# A nanobody against a Rhodopseudomonas DUF1488 protein

The target was a DUF1488 domain-containing protein from Rhodopseudomonas, possibly a single domain of it.

Target sequence: MTFTSGKFRGYDGDRSVVLFSMMDDYTEVPCAISSDAMDFLDGAKRTPAAQREQQFMRLRASIEQRAEHKFVHAELEGNPAGVILRSIDFR

Starting nanobody: QVQLQESGGGLVQAGGSLTLSCAVSGLTSRVYAVGWFRQAPGKEREFVAAIRWRSGSTYYTDSVKGRFTISRDNAKNTVFLQMNSLKPEDTAVYYCAALTSVFGTDDTSESYYDYWGQGTQVTVSS

The predicted pose of the binder on its target:
């Protein structure tokens, strides 16, 4: 598979997501994971915004694996089209 | 998925005031911002004002700053545009629109707004 790690872009509190990217060869694909999904994976509740980067890095392998799965199955959404991960994606 | 309905347009004399309303319904949990855009005859549609759904942060185009105020009633999922000190140049069809993409990073760019109302006419007579 050529869908690999990209960049951590930041936590957006207004949208309640962490924004990151993945690489399809040399094409950067926008990705997001909801704060609720990260708390679900981590067994946490109401993780403070200041801890969201550290939380993402701790969970990164699981997050990126699920993002790859959605990408391979063409489960893209948003504008521009990318991968959005929510709690349902980890159940 | 998201539906928007404008109301409150009409005819008003220069210097007057008007309040536009935008009722937002449907899958509102994915609405991140609501914006107002306007299109005068023969011109391209332009950004007027936007409000972020959670934080309430507001953005205005320069020509309306100090005259227009965008606000939201959380209980009713309604966004308002209070227009004061109206000028003939404000004459246009006004549209409300919803930004639902987590990837849209410029609240002032209409290209990131996926859902649009039908528009309401505002006419300012001199």
């Amino acid at each position: 598979m050529t869908f690999t790690s990209g960049k951590f872009r930041g936590y957006d509190g207004d949208r309640s997501v962490v924004l990151f990217s993945m690489m399809d060869d040399y094409t950067e694909v926008p990705c997001a994971i909801s704060s609720d999904a990260m708390d679900f994976l981590d067994g946490a509740k109401r993780t403070p915004a200041a801890q969201r980067e550290q939380q993402f890095m701790r969970l990164r392998a699981s997050i990126e694996q699920r993002a790859e799965h959605k990408f391979v199955h063409a489960e893209l959404e948003g504008n521009p089209a990318g991968v959005i991960l929510r709690s349902i994606d980890f159940r | 998925q998201v539906q928007l309905q404008e109301s409150g347009g009409g005819l008003v004399q220069a210097g007057g005031s008007l309040t536009l309303s935008c009722a937002v319904s449907g899958l509102t949990s994915r609405v991140y911002a609501v914006g107002w855009f306007r299109q005068a005859p023969g011109k391209e549609r332009e950004f007027v004002a936007a409000i972020r759904w959670r934080s309430g942060s507001t953005y205005y185009t320069d020509s309306v700053k100090g005259r227009f105020t965008i606000s939201r009633d959380n209980a009713k999922n309604t966004v308002f545009l209070q227009m004061n000190s109206l000028k003939p140049e404000d004459t246009a069809v006004y549209y409300c629109a919803a930004l639902t993409s987590v990837f849209g990073t410029d609240d002032t760019s209409e290209s990131y707004y996926d859902y649009w109302g039908q528009g309401t006419q505002v006419t300012v007579s001199s």

The site combined a charged loop carrying Asp14 and Arg15, a largely hydrophobic patch around Pro30, Ala32 and Ile84, and a loop carrying Asn79. Numbering is sequential along each chain, rather than by an antibody scheme.

All structures and binding verdicts came from computed predictions, not measurements. Each mutant was made from the baseline, the best design so far, and compared with it.

## CDR2 and the Asp14 loop

We begin in the binder's CDR2, where Arg52→Lys left predicted affinity about the same. Lysine kept the packing and salt bridge with the target's Asp14, and stayed near the like-charged Arg15. Either positive side chain apparently served, and the baseline kept arginine.

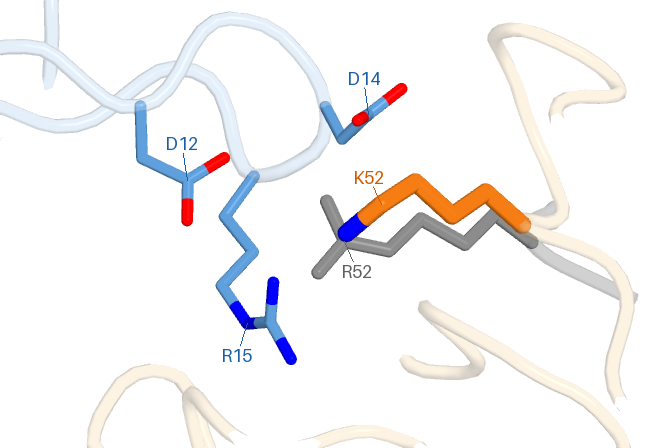
Arg52→Lys beside target Asp12, Asp14 and Arg15, with the old side chain gray, the new one orange and target residues blue. Only one of the repeated predictions is pictured each time, with dashes for its possible hydrogen bonds; the description keeps to bonds found in a majority of the models.

Nearby, Arg54→Asn also made little difference to the modelled interaction, and was not kept. Arginine had packed against the target's Asp14 and hydrogen-bonded to Ser16 and the Gly13 backbone. Asparagine bonded to the Asp14 backbone instead, perhaps compensating, although binder Ser55 and Asp114 lost hydrogen bonds.

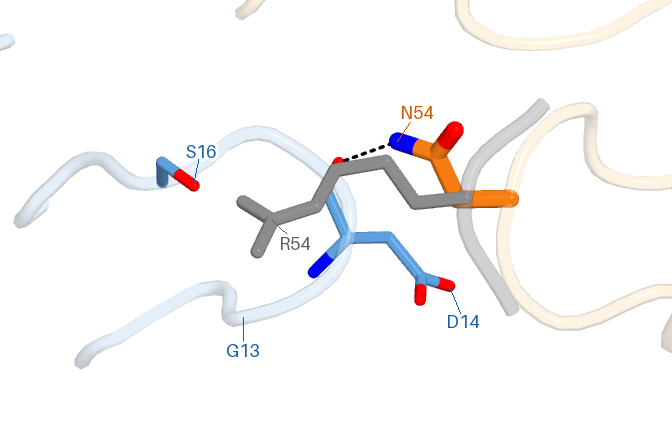
Arg54→Asn with target Gly13, Asp14 and Ser16.

Between those positions, Trp53→Ile was expected to give a stronger binder, and it became the baseline. Neither side chain touched the target consistently, so the contacts did not explain the gain.

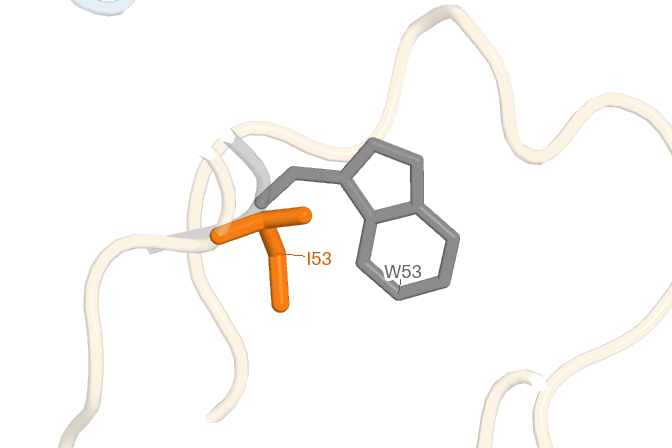
Trp53→Ile, with no target residue close enough to draw.

## CDR3, CDR1 and the surface around Arg15

In CDR3, Val102→Trp decreased predicted affinity. Valine had packed against the target's Arg15, Val17 and Ile84. Tryptophan traded the Arg15 packing for a backbone hydrogen bond and reached Ala32. Elsewhere, binder Arg52 gained a salt bridge to Asp12, but Arg54 lost its bond to Ser16 and Ser101 its packing on Asn79. The bulky ring may have shifted the fit.

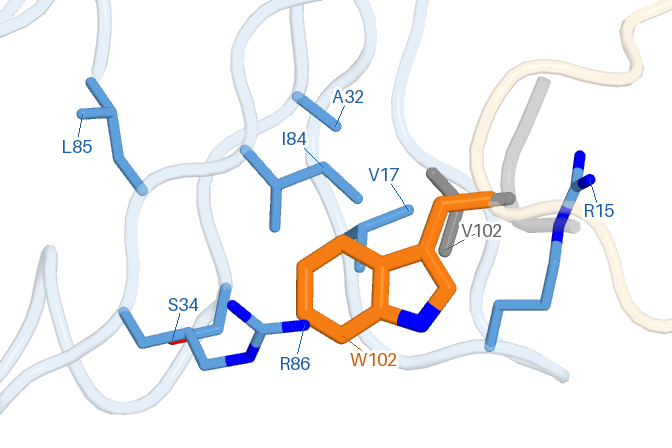
Val102→Trp among target residues including Arg15, Val17, Ala32 and Ile84.

The modelled interaction also weakened with Tyr112→Arg in CDR3. Tyrosine had only grazed the target's Asn79 and Pro80. Arginine hydrogen-bonded to the Asn79 backbone, but brought positive charge near Arg15, while binder Asp114 lost its bond to Asn79. Repulsion plausibly contributed.

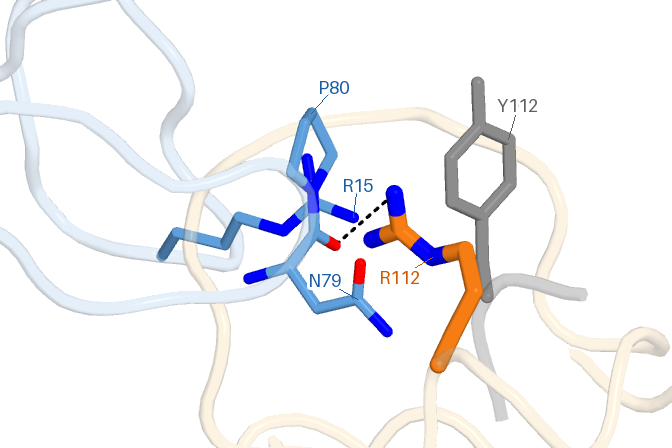
Tyr112→Arg with target Arg15, Asn79 and Pro80.

Phe103→Trp, also in CDR3, was expected to hurt badly. Phenylalanine had lain across the target's Leu19, Pro30, Cys31, Ala32, Pro80, Gly82 and Ile84. With tryptophan, the nanobody could not be placed reliably, suggesting that this patch had no room for a larger ring.

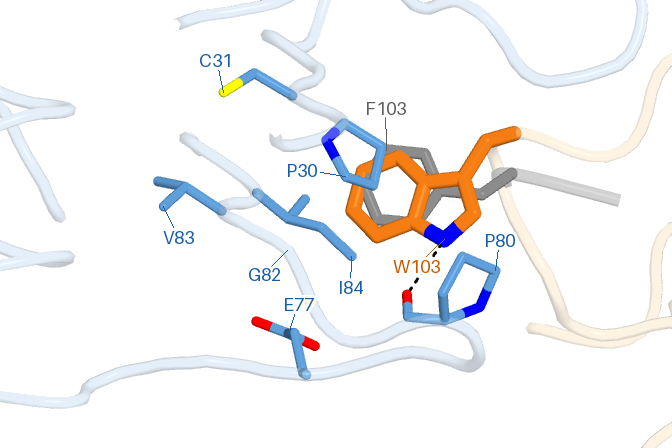
Phe103→Trp among target residues including Pro30, Cys31, Pro80 and Ile84.

Further along the loop, Asp107→Tyr left predicted binding essentially level. Aspartate had scarcely reached the target's Arg15, whereas tyrosine hydrogen-bonded to it, and binder Val102 and Tyr112 gained contacts too. These additions brought no clear benefit, so aspartate stayed.

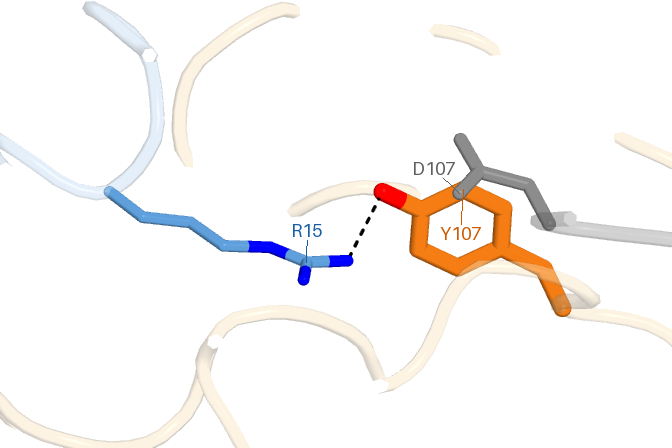
Asp107→Tyr beside target Arg15.

Over in CDR1, predicted affinity fell sharply with Tyr32→Gly. The tyrosine had rested against the target's Arg15, and aromatic rings make good partners for arginine's flat, charged end. Without the ring, no dependable model of the complex emerged.

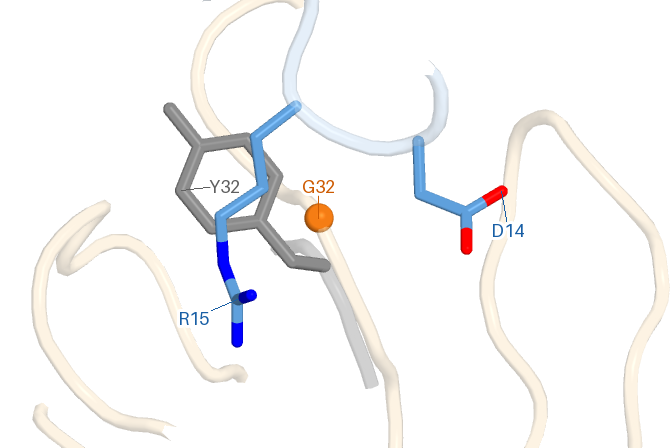
Tyr32→Gly with target Asp14 and Arg15.

Back in CDR3, Gly104→Asn was expected to make a weaker binder. Glycine had hydrogen-bonded through its backbone to the target's Arg15. Asparagine still bonded to Arg15, though no longer through its backbone. Perhaps the loop needed glycine's small size or flexibility.

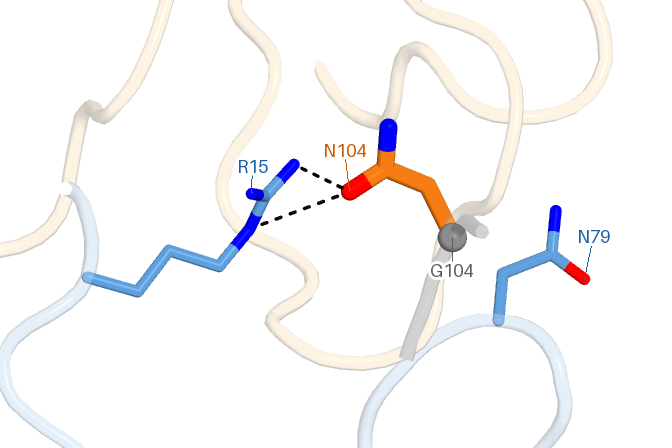
Gly104→Asn with target Arg15 and Asn79.

The CDR1 replacement Tyr32→Gln made the modelled interaction much weaker. As with glycine, the binder's placement became uncertain. A sizeable polar side chain apparently could not stand in for the ring against the target's Arg15.

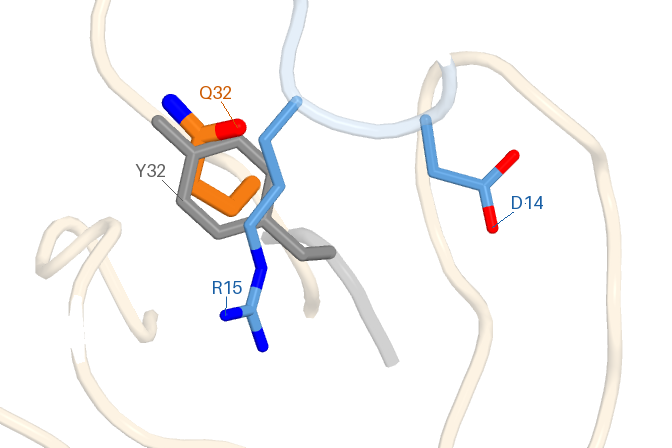
Tyr32→Gln with target Asp14 and Arg15.

## The Asp14 loop and the hydrophobic patch

In CDR2, Arg54→Gly was expected to hurt. The hydrogen bonds to the target's Gly13 and Ser16 vanished, leaving only a glancing contact with Asp14, and binder Arg52 stopped packing there too. Since asparagine had been tolerated, the position seemed to need a polar side chain that engaged this loop, but not necessarily a charged one.

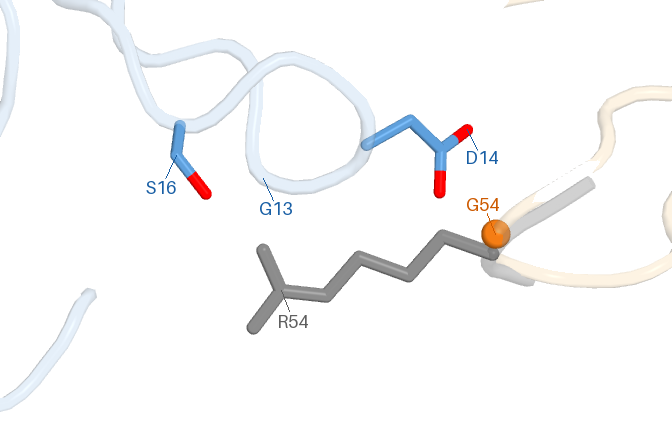
Arg54→Gly with target Gly13, Asp14 and Ser16.

With Phe103→Leu in CDR3, predicted affinity increased greatly, and this mutant became the baseline. Leucine gave up the target's Leu19 but retained the rest of phenylalanine's patch. Binder Arg52 gained a salt bridge to Asp12, Tyr112 packed on Pro80, and Val102 exchanged its Arg15 packing for a backbone hydrogen bond. Ser101 stopped packing on Asn79, and Arg30 no longer sat near the target's like-charged Arg86. The smaller hydrophobic side chain probably let the whole nanobody settle better.

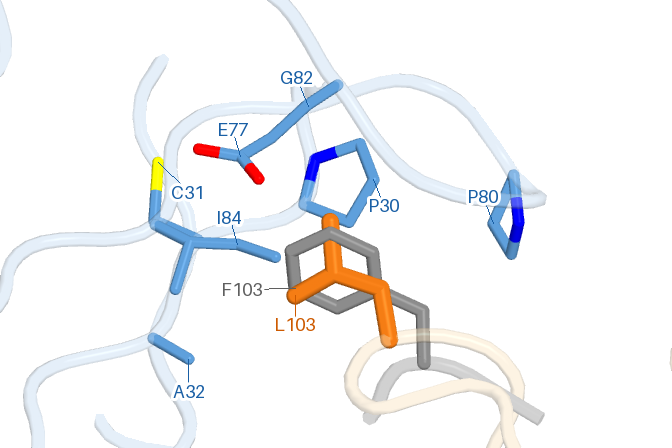
Phe103→Leu among target residues including Pro30, Ala32, Pro80 and Ile84.

Ser109→Asp, elsewhere in CDR3, barely moved predicted affinity and was not carried forward. Neither residue made lasting contact with the target, so the added charge presumably had no partner.

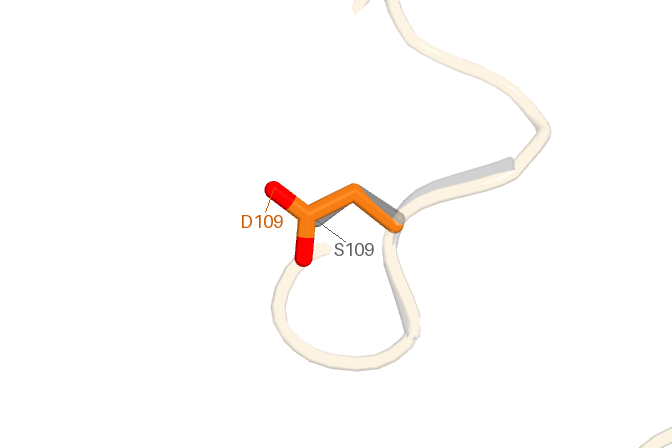
Ser109→Asp, with no target residue near enough to show.

Gly104→Glu was expected to produce a far weaker binder. Its backbone hydrogen bond to the target's Arg15 survived, so the contacts did not account for the drop. Together with the asparagine mutant, it suggested that this part of CDR3 accommodated side chains poorly.

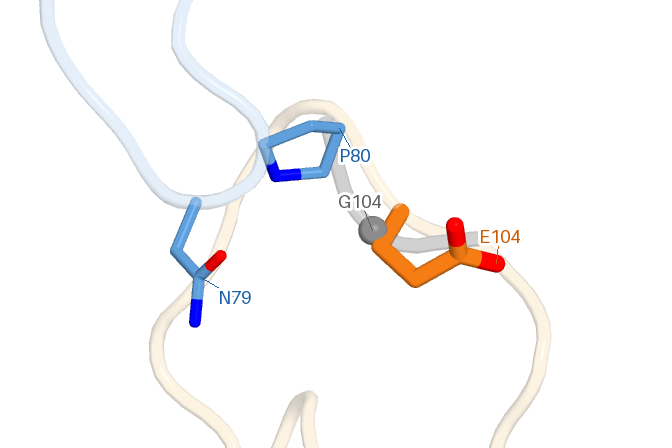
Gly104→Glu with target Asn79 and Pro80.

Next door, the modelled interaction weakened drastically with Leu103→Gly. The side chain that had covered the target's patch from Pro30 to Ile84 was gone, and no reliable placement remained. The patch seemed to need filling within a size limit: leucine suited it, phenylalanine less so, and tryptophan and glycine poorly.

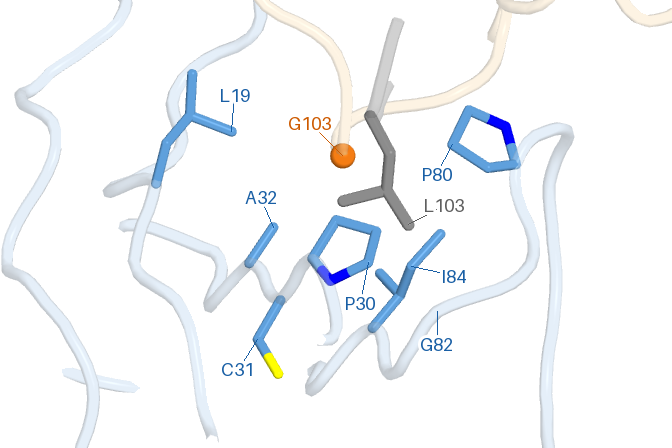
Leu103→Gly amid target residues including Pro30, Ala32, Pro80 and Ile84.

## The edges of the interface

Predicted affinity decreased with Thr105→Ala in CDR3. Threonine had packed against the target's Leu19, while the shorter alanine made no consistent contact. That packing may have mattered because binder Leu103 did not reach Leu19.

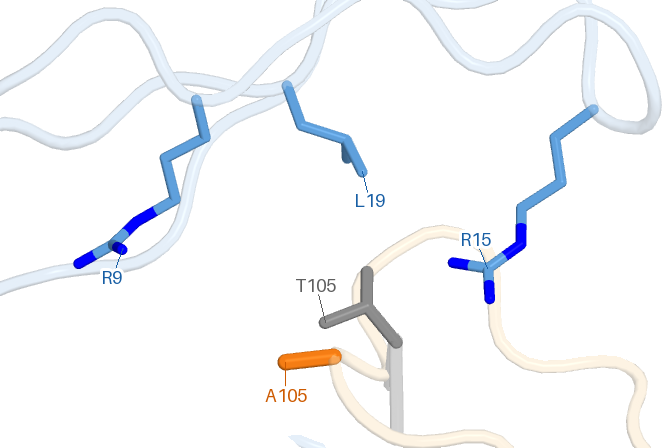
Thr105→Ala with target Arg9, Arg15 and Leu19.

Near the start of CDR3, Leu99→Tyr was expected to help, and it joined the baseline. Both residues merely brushed the target's Arg15, and binder Val102 lost its packing on Val17, so the contacts offered no explanation.

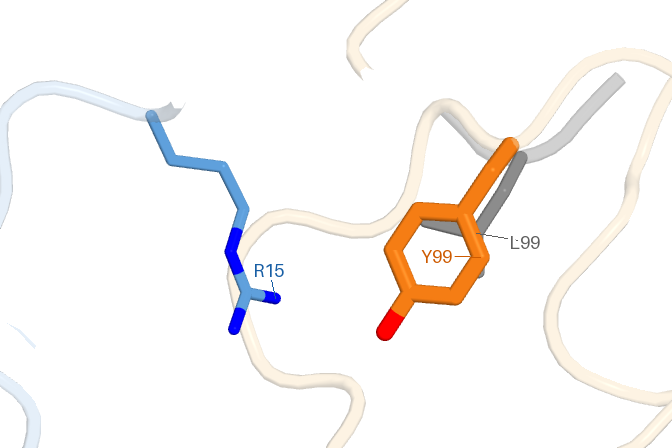
Leu99→Tyr beside target Arg15.

In CDR2, Arg54→Lys left the modelled interaction much as it was, and arginine stayed. Lysine kept the packing on the target's Asp14 and the hydrogen bond to the Gly13 backbone. The Ser16 bond and binder Tyr112's packing on Asn79 were lost at little apparent cost.

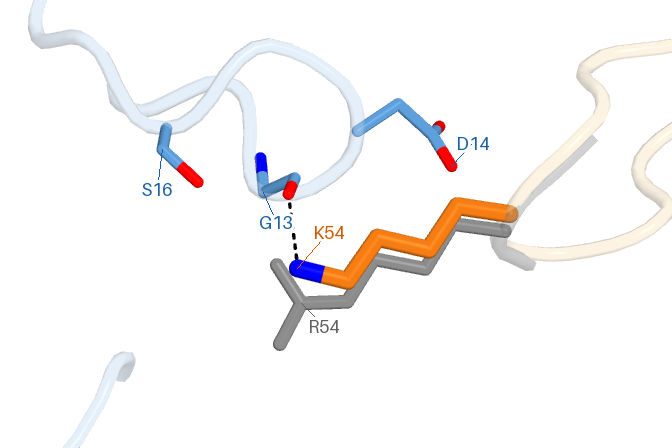
Arg54→Lys with target Gly13, Asp14 and Ser16.

## What this target wants

The best design carried Trp53→Ile, Leu99→Tyr and Phe103→Leu. Its interface was modelled with confidence, and it was expected to bind far more strongly than the starting nanobody.

Final sequence: QVQLQESGGGLVQAGGSLTLSCAVSGLTSRVYAVGWFRQAPGKEREFVAAIRIRSGSTYYTDSVKGRFTISRDNAKNTVFLQMNSLKPEDTAVYYCAAYTSVLGTDDTSESYYDYWGQGTQVTVSS

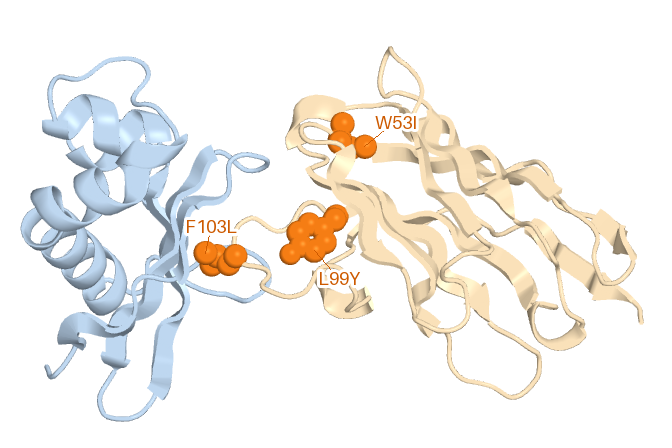
The final complex, with the target pale blue, the binder pale orange and side chains that differ from the start as orange spheres.

The predictions favored a medium-sized hydrophobic side chain at binder position 103, with leucine covering the target's Pro30, Cys31, Ala32, Pro80, Gly82 and Ile84. Around it they preferred compact Val102 against Ile84, Gly104 with its backbone bonded to Arg15, and threonine over alanine at 105. The aromatic ring of binder Tyr32 against the target's Arg15 appeared equally central.

At the target's Asp14 loop, the models accepted arginine or lysine at binder position 52, and arginine, lysine or asparagine at 54. Binder Ser55 bonded to Asp14, and Ser101, Ser111 and Asp114 to Asn79, though these positions were never varied. Ile53 and Tyr99 were favored for reasons the contacts did not reveal.

The predictions argued against tryptophan at binder positions 102 or 103, glycine at 54 or 103, losing the ring at 32, adding a side chain at 104, and placing positive charge at 112 beside the target's Arg15.